A binder for this site on a GNAT-family acetyltransferase from Enterobacter had to satisfy a mixed surface: strand edges with backbone groups to pair, hydrophobic side chains to cover, and charges of both signs. Binding was predicted in silico, so every structure and outcome here was computed rather than measured.

The target sequence was MTLRIRQATGADSTLLSELGYRIYPAHFQHLWVSDAEMKDFLDGEYALSVLEQSLKENAVSWYVAETDRPVGFMKVTWEALLPETDKKGVLLNKLYLDPAETGKNYGQMMFNSITDMARSGGKDYFWLEVLEQNAGAYRFLPEAGHALR

The first baseline, a 93-residue minibinder, was MKFKEDGKKYRFESEEKDNKLIIILSVDGKKVNEYIITPKAIEIPLFKSKIVFNVLKALAVKYLKATGKYSEEYNLDVDDLGIDSDQFKPPKR

Here is the predicted structure of the unmutated complex.
Amino acid sequence: MTLRIRQATGADSTLLSELGYRIYPAHFQHLWVSDAEMKDFLDGEYALSVLEQSLKENAVSWYVAETDRPVGFMKVTWEALLPETDKKGVLLNKLYLDPAETGKNYGQMMFNSITDMARSGGKDYFWLEVLEQNAGAYRFLPEAGHALR
Amino acid sequence: MKFKEDGKKYRFESEEKDNKLIIILSVDGKKVNEYIITPKAIEIPLFKSKIVFNVLKALAVKYLKATGKYSEEYNLDVDDLGIDSDQFKPPKR
Repeated sequence: MTLRIRQATGADSTLLSELGYRIYPAHFQHLWVSDAEMKDFLDGEYALSVLEQSLKENAVSWYVAETDRPVGFMKVTWEALLPETDKKGVLLNKLYLDPAETGKNYGQMMFNSITDMARSGGKDYFWLEVLEQNAGAYRFLPEAGHALR
Repeated sequence: MKFKEDGKKYRFESEEKDNKLIIILSVDGKKVNEYIITPKAIEIPLFKSKIVFNVLKALAVKYLKATGKYSEEYNLDVDDLGIDSDQFKPPKR
């Protein structure tokens, strides 16, 4: 199946809500001490009313990644200030792939779509943050970085 | 808001300038590494974190595609890109 990435509209608010409430816990639920606190975070990010409002904001864009069905989504803020600096650039707020769809290069295609749009818009500064948990040793580098096996 | 383990917040900043990609990696607000990627070569050190390694890999692949240096033999799948920059933002008053 060919992956497509399309900009979401207000008509996608229910879809994005379903995707967020389902996919976020697949990545992060095991890291939370309190399921109630995780639910509060989810409600603040993915409740239908929150998404309806976010989809009206000009500075923020949402994208759906799909084949014959939705497989992931992204949220981007096109002009975000890096905290404690005067540096502005594209913030990748969210990039989520359905865990059932790994191993097909979709994550890289989704990431490239956002960075290609940033470059086309003249944005040469880009930032993101992630929560890291130690899961093991990884010995491979990207092939451009002379990957070790 | 509390996670079960002392998880580290990683920040990646990337900037394309002067025909190179510069990646700055910060941990809990403190810069710890800088990577300079050119069309000719890149080396990225080993990480114990799948997500940190996958983000570095994703950035490198996108840059190589943009400069015409990407090869299908370099196509390393990026698993589990659960990126959520918003989970670290302070709550509003």

Following A to F at position 58 and D to E at position 84, the predicted complex was far less stable. Binder A58 had rested against target F111, while D84 formed a salt bridge with target K94 and a hydrogen bond with Y96. Either larger side chain might have crowded its site, but the mutant had no reliable placement to inspect.

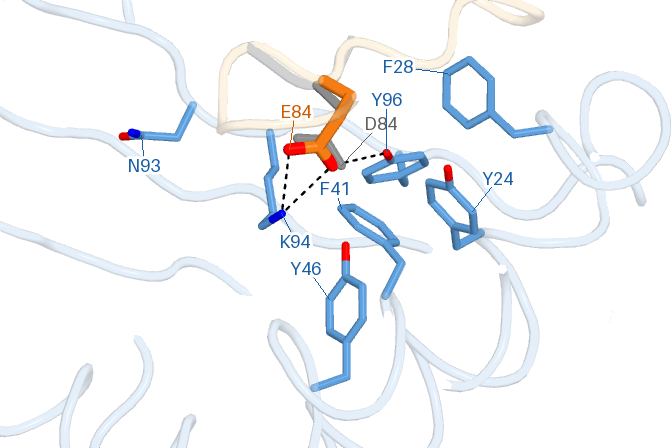
D to E at position 84 beside target K94 and Y96, with the old side chain gray, the new one orange and target residues blue. Dashes in these pictures mark polar contacts in a single prediction; the text goes by what most predictions agree on, which may be fewer bonds.

Edited by D to E at positions 80 and 84, the binder was predicted to bind much less strongly. Its D80 had only grazed target H27 and T102. Both changes preserved charge while adding a methylene, yet the binding geometry became uncertain. Suspicion fell on position 84, shared with the previous mutant, though that change was not isolated.

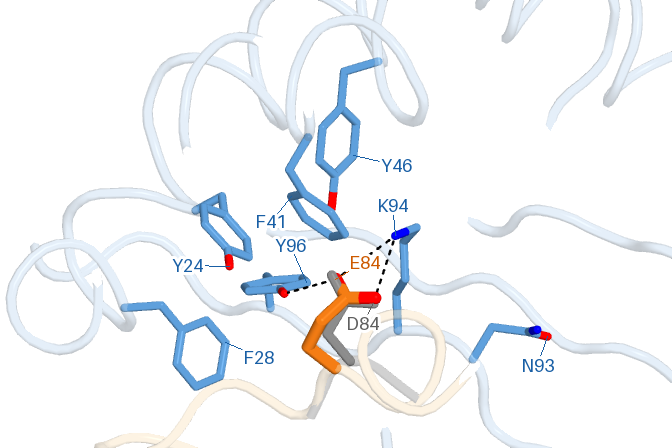
D to E at position 84 among target Y24, F28, K94 and Y96.

With F to K at position 12 and K to R at position 48, the binder seemed likely to bind far less avidly, and no dependable arrangement emerged. Binder F12 had met target L128 through both backbone hydrogen bonds and side-chain packing, whereas K48 merely brushed target Y138. Placing a charge against leucine was the more plausible cost.

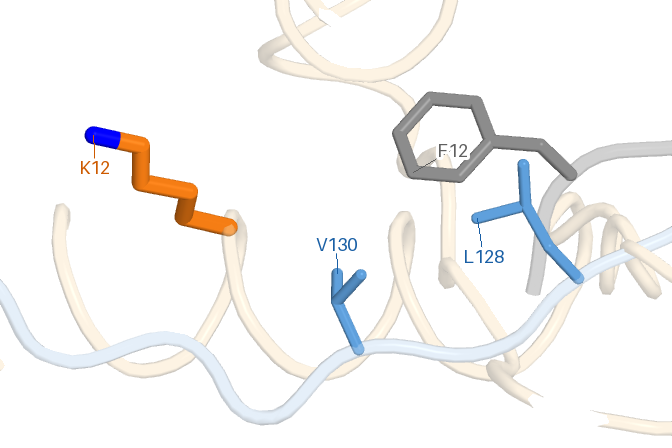
F to K at position 12, overlaid on the baseline pose near target L128 and V130.

With D to N at position 6, V to I at position 27 and K to A at position 62, the binder was expected to bind more tightly. Binder K62 had lain near target R119, positive beside positive; alanine removed that pairing and touched target N112. Neither other new residue made a lasting contact, so relief of repulsion was the likeliest explanation. This mutant became the baseline.

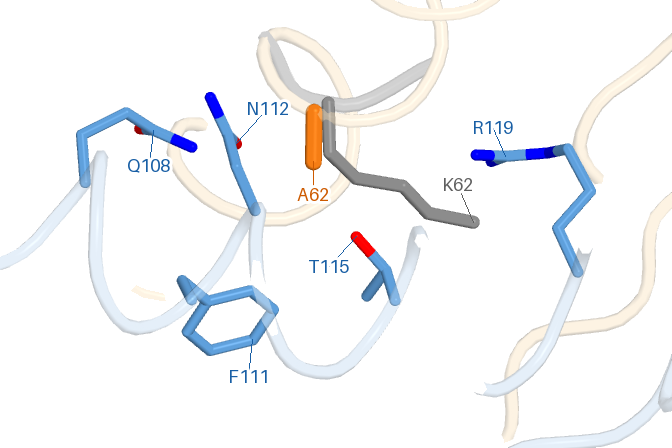
K to A at position 62 near target N112, T115 and R119.

With S to L at position 14 and E to Y at position 16, the predicted hold on the target loosened. Both strand positions kept their backbone hydrogen bonds, and both new side chains leaned on target F126, which binder L59 ceased to touch. Tyrosine also lay against target R119 but could not replace glutamate's salt bridge to it. The added packing apparently failed to repay these losses, and the baseline stood.

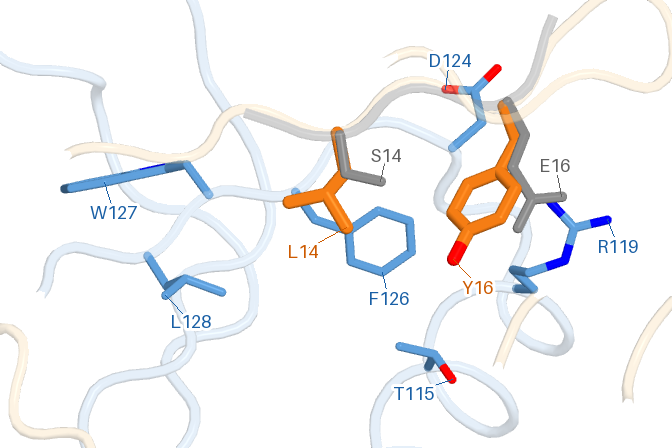
S to L at position 14 and E to Y at position 16 beside target R119, D124 and F126.

Following L to T at position 46, K to N at position 48 and L to F at position 59, the modelled complex was much less stable and poorly defined. The two loop residues had made little or no contact, but the binder's helical L59 had nestled against target F111 and F126. A rigid ring may have suited that space less well.

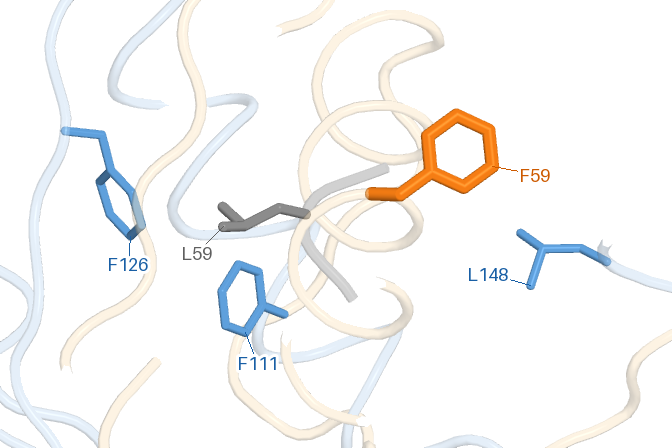
L to F at position 59, superimposed on the baseline pose beside target F111 and F126.

Given Y to W at position 63 and I to F at position 83, the binder was predicted to bind far less strongly. Binder Y63 had only skimmed target R119. Its I83, however, had sat among target L92, F111, L128 and V130 while pairing its backbone with L95. Phenylalanine might have overfilled this hydrophobic pocket, although the mutant's placement was too uncertain to tell.

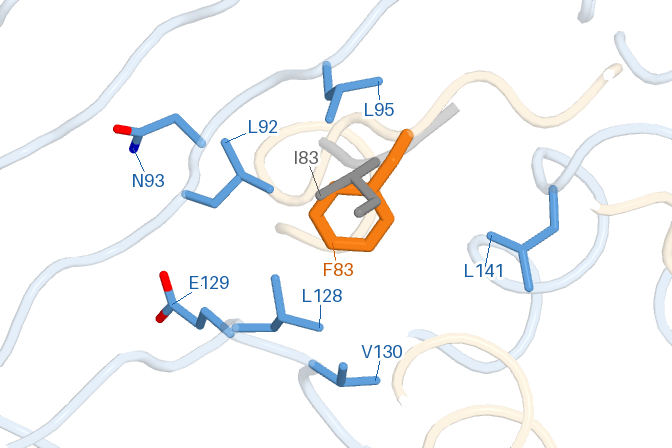
I to F at position 83 among target L92, L95, L128 and V130.

With M to F at position 1, E to Q at position 43 and I to M at position 51, the binder was likely, by prediction, to bind much less avidly. Binder I51 had touched target V130, M1 had grazed target V33 and E37, and E43 had no persistent partner. These modest contacts did not explain why the mutant could not be docked convincingly.

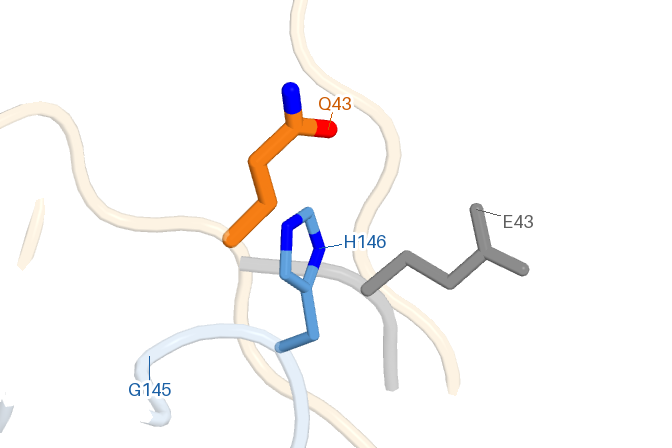
E to Q at position 43, overlaid on the baseline pose near target G145 and H146.

With K to F at position 40, E to I at position 43 and N to D at position 75, binding was expected to be far less tight, with no trustworthy geometry. Of these binder loop residues, only N75 had steadily touched the target, at G103. Trading two charges for hydrophobic groups might have disturbed the binder itself; the contacts gave no clear cause.

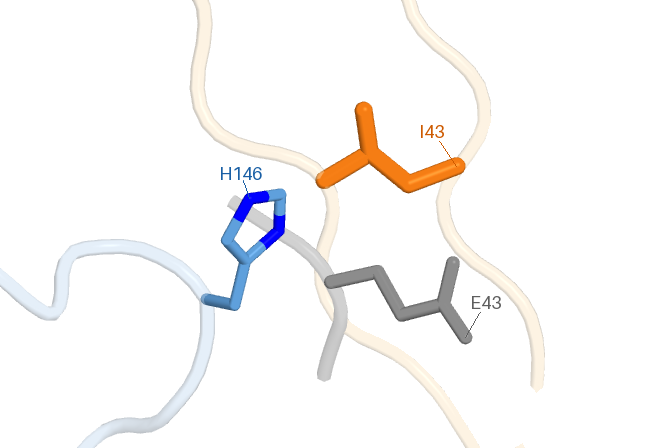
E to I at position 43, set on the baseline pose near target H146.

With K to P at position 57 and A to V at position 58, the computed hold loosened sharply and the binder's position became doubtful. Its K57 had touched target L148, and the backbone of A58 had hydrogen-bonded to target Q108. Proline lacks an amide hydrogen and valine is a poor helix former, so together they may have distorted the helix presenting these contacts.

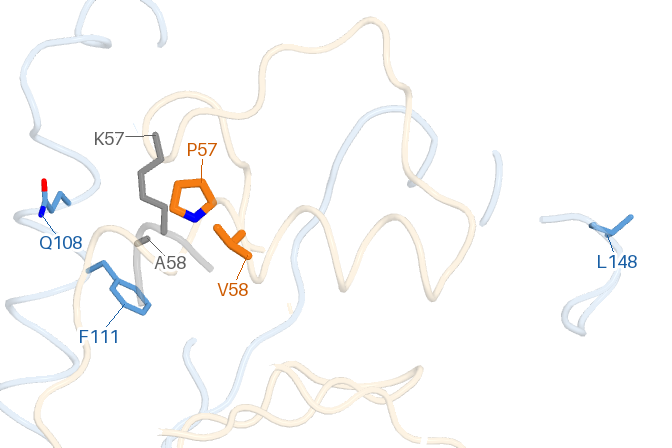
K to P at position 57 and A to V at position 58 beside target Q108, F111 and L148.

Following E to Y at position 13 and D to Y at position 86, the predicted complex was far less stable, with no settled arrangement. Binder E13 had hydrogen-bonded to target Y125. Its D86, despite lying near the target's acidic E45, had formed salt bridges with K75 and K94 and a hydrogen bond with N93. A bulky, neutral ring probably could not serve that lysine pair.

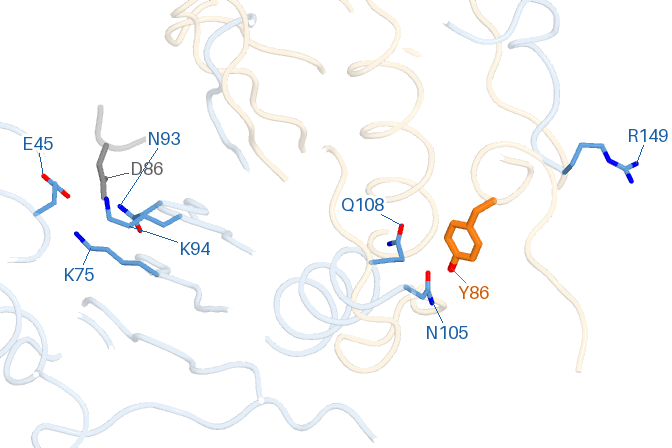
D to Y at position 86, overlaid on the baseline pose near target E45, K75, N93 and K94.

Edited by E to Q at position 5 and F to M at position 47, the binder was predicted to bind much less strongly. Neither original loop residue had touched the target consistently, so the contacts left the loss of a credible binding mode unexplained.

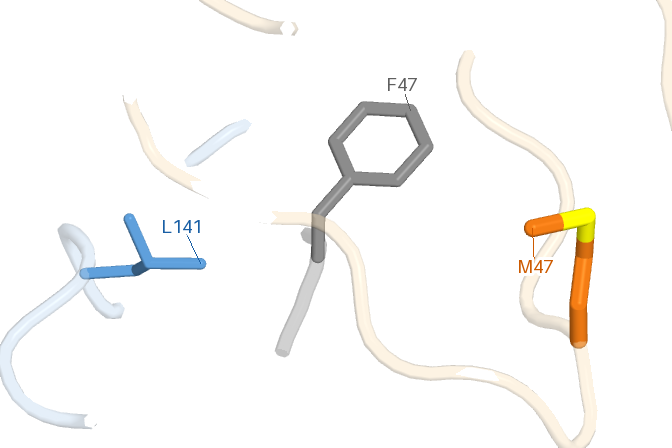
F to M at position 47, superimposed on the baseline pose near target L141.

With S to A at position 14 and K to E at position 40, the model suggested that the binder might well bind more avidly. Alanine preserved backbone pairing with target F126, and position 40 remained without a steady partner. Elsewhere, binder K4 and N6 gained hydrogen bonds to the backbone of target H30 and N134. Any benefit may thus have been indirect, and both changes entered the baseline.

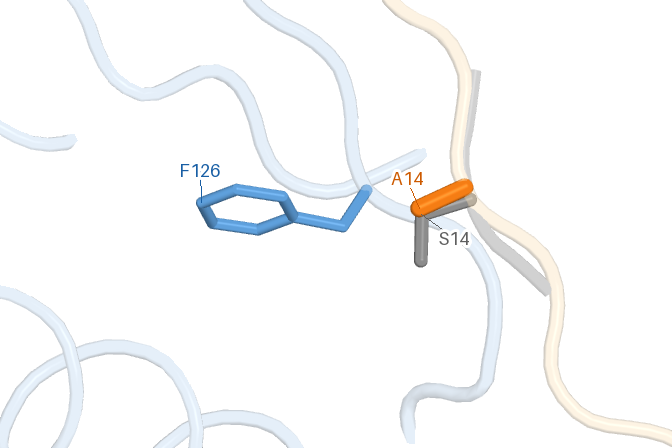
S to A at position 14 beside target F126.

With F to K at positions 3 and 12, the binder was expected to bind far less tightly and could not be placed reliably. Its F3 had lain against target W32 and L131, and F12 against target L128. As in the earlier mutant with lysine at position 12, offering a charge to hydrophobic partners was the probable penalty.

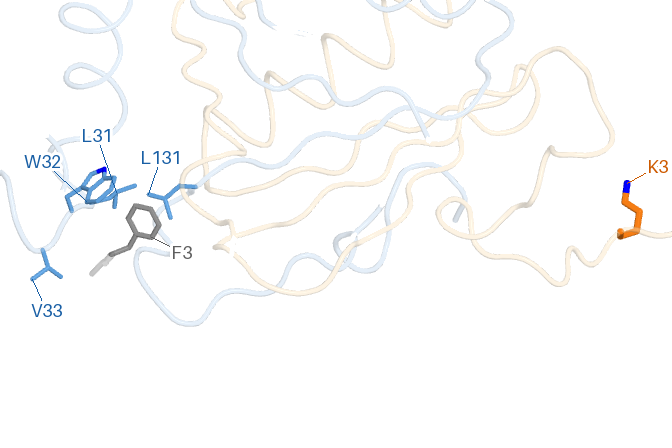
F to K at position 3, overlaid on the baseline pose near target L31, W32 and L131.

With G to L at position 7 and I to Q at position 51, the predicted hold tightened. Glycine had hardly reached target L31, L131, E132 and Q133; leucine settled against them, plausibly filling a vacant space. Glutamine kept contact with target V130 and exchanged E132 for F28. Although binder E13 lost its hydrogen bond to target Y125, the pair of changes prevailed and was carried forward.

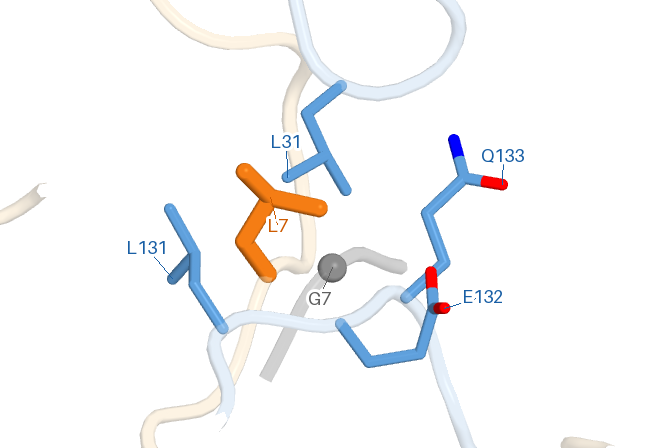
G to L at position 7 among target L31, L131, E132 and Q133.

Following R to H at position 11, L to Y at position 59 and D to E at position 84, the modelled complex was less stable, and the baseline was retained. Histidine reduced a salt bridge with target E129 to a hydrogen bond. Tyrosine added contact with target L128 and a hydrogen bond to the F126 backbone. Glutamate kept target K94 and Y96 and reached Y46, but approached the like-charged E45. Poorer charge matching may have outweighed the new contacts.

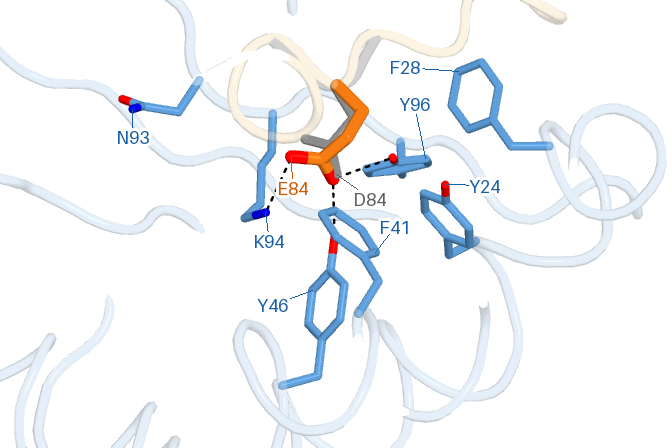
D to E at position 84 among target F41, Y46, K94 and Y96.

The best design, predicted to bind far better than the start and through a confidently modelled interface, carried N6, L7, A14, I27, E40, Q51 and A62: MKFKENLKKYRFEAEEKDNKLIIILSIDGKKVNEYIITPEAIEIPLFKSKQVFNVLKALAVAYLKATGKYSEEYNLDVDDLGIDSDQFKPPKR

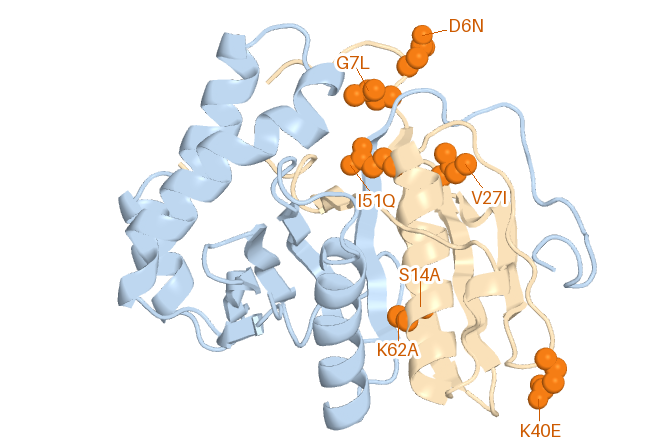
The final complex, with the target pale blue, the binder pale orange and side chains differing from the start as orange spheres.

The predictions favored a binder that paired its backbone with the target's strands through positions 8, 10, 12, 14, 81, 83 and 85. Around this frame they favored hydrophobic binder residues: F3 and L7 against target L131, F12 against L128, and aliphatic L59 and I83 against F111, with small residues at positions 14, 58 and 62. Charges were best kept complementary, with binder R11 facing target E129, E16 facing R119, and the short aspartates D84 and D86 facing K94.

They disfavored positive charge beside target R119, lysine in place of the interface phenylalanines, larger rings at closely packed positions, proline in the helix and glutamate at position 84. Because every mutant combined changes, each of these preferences remained an inference.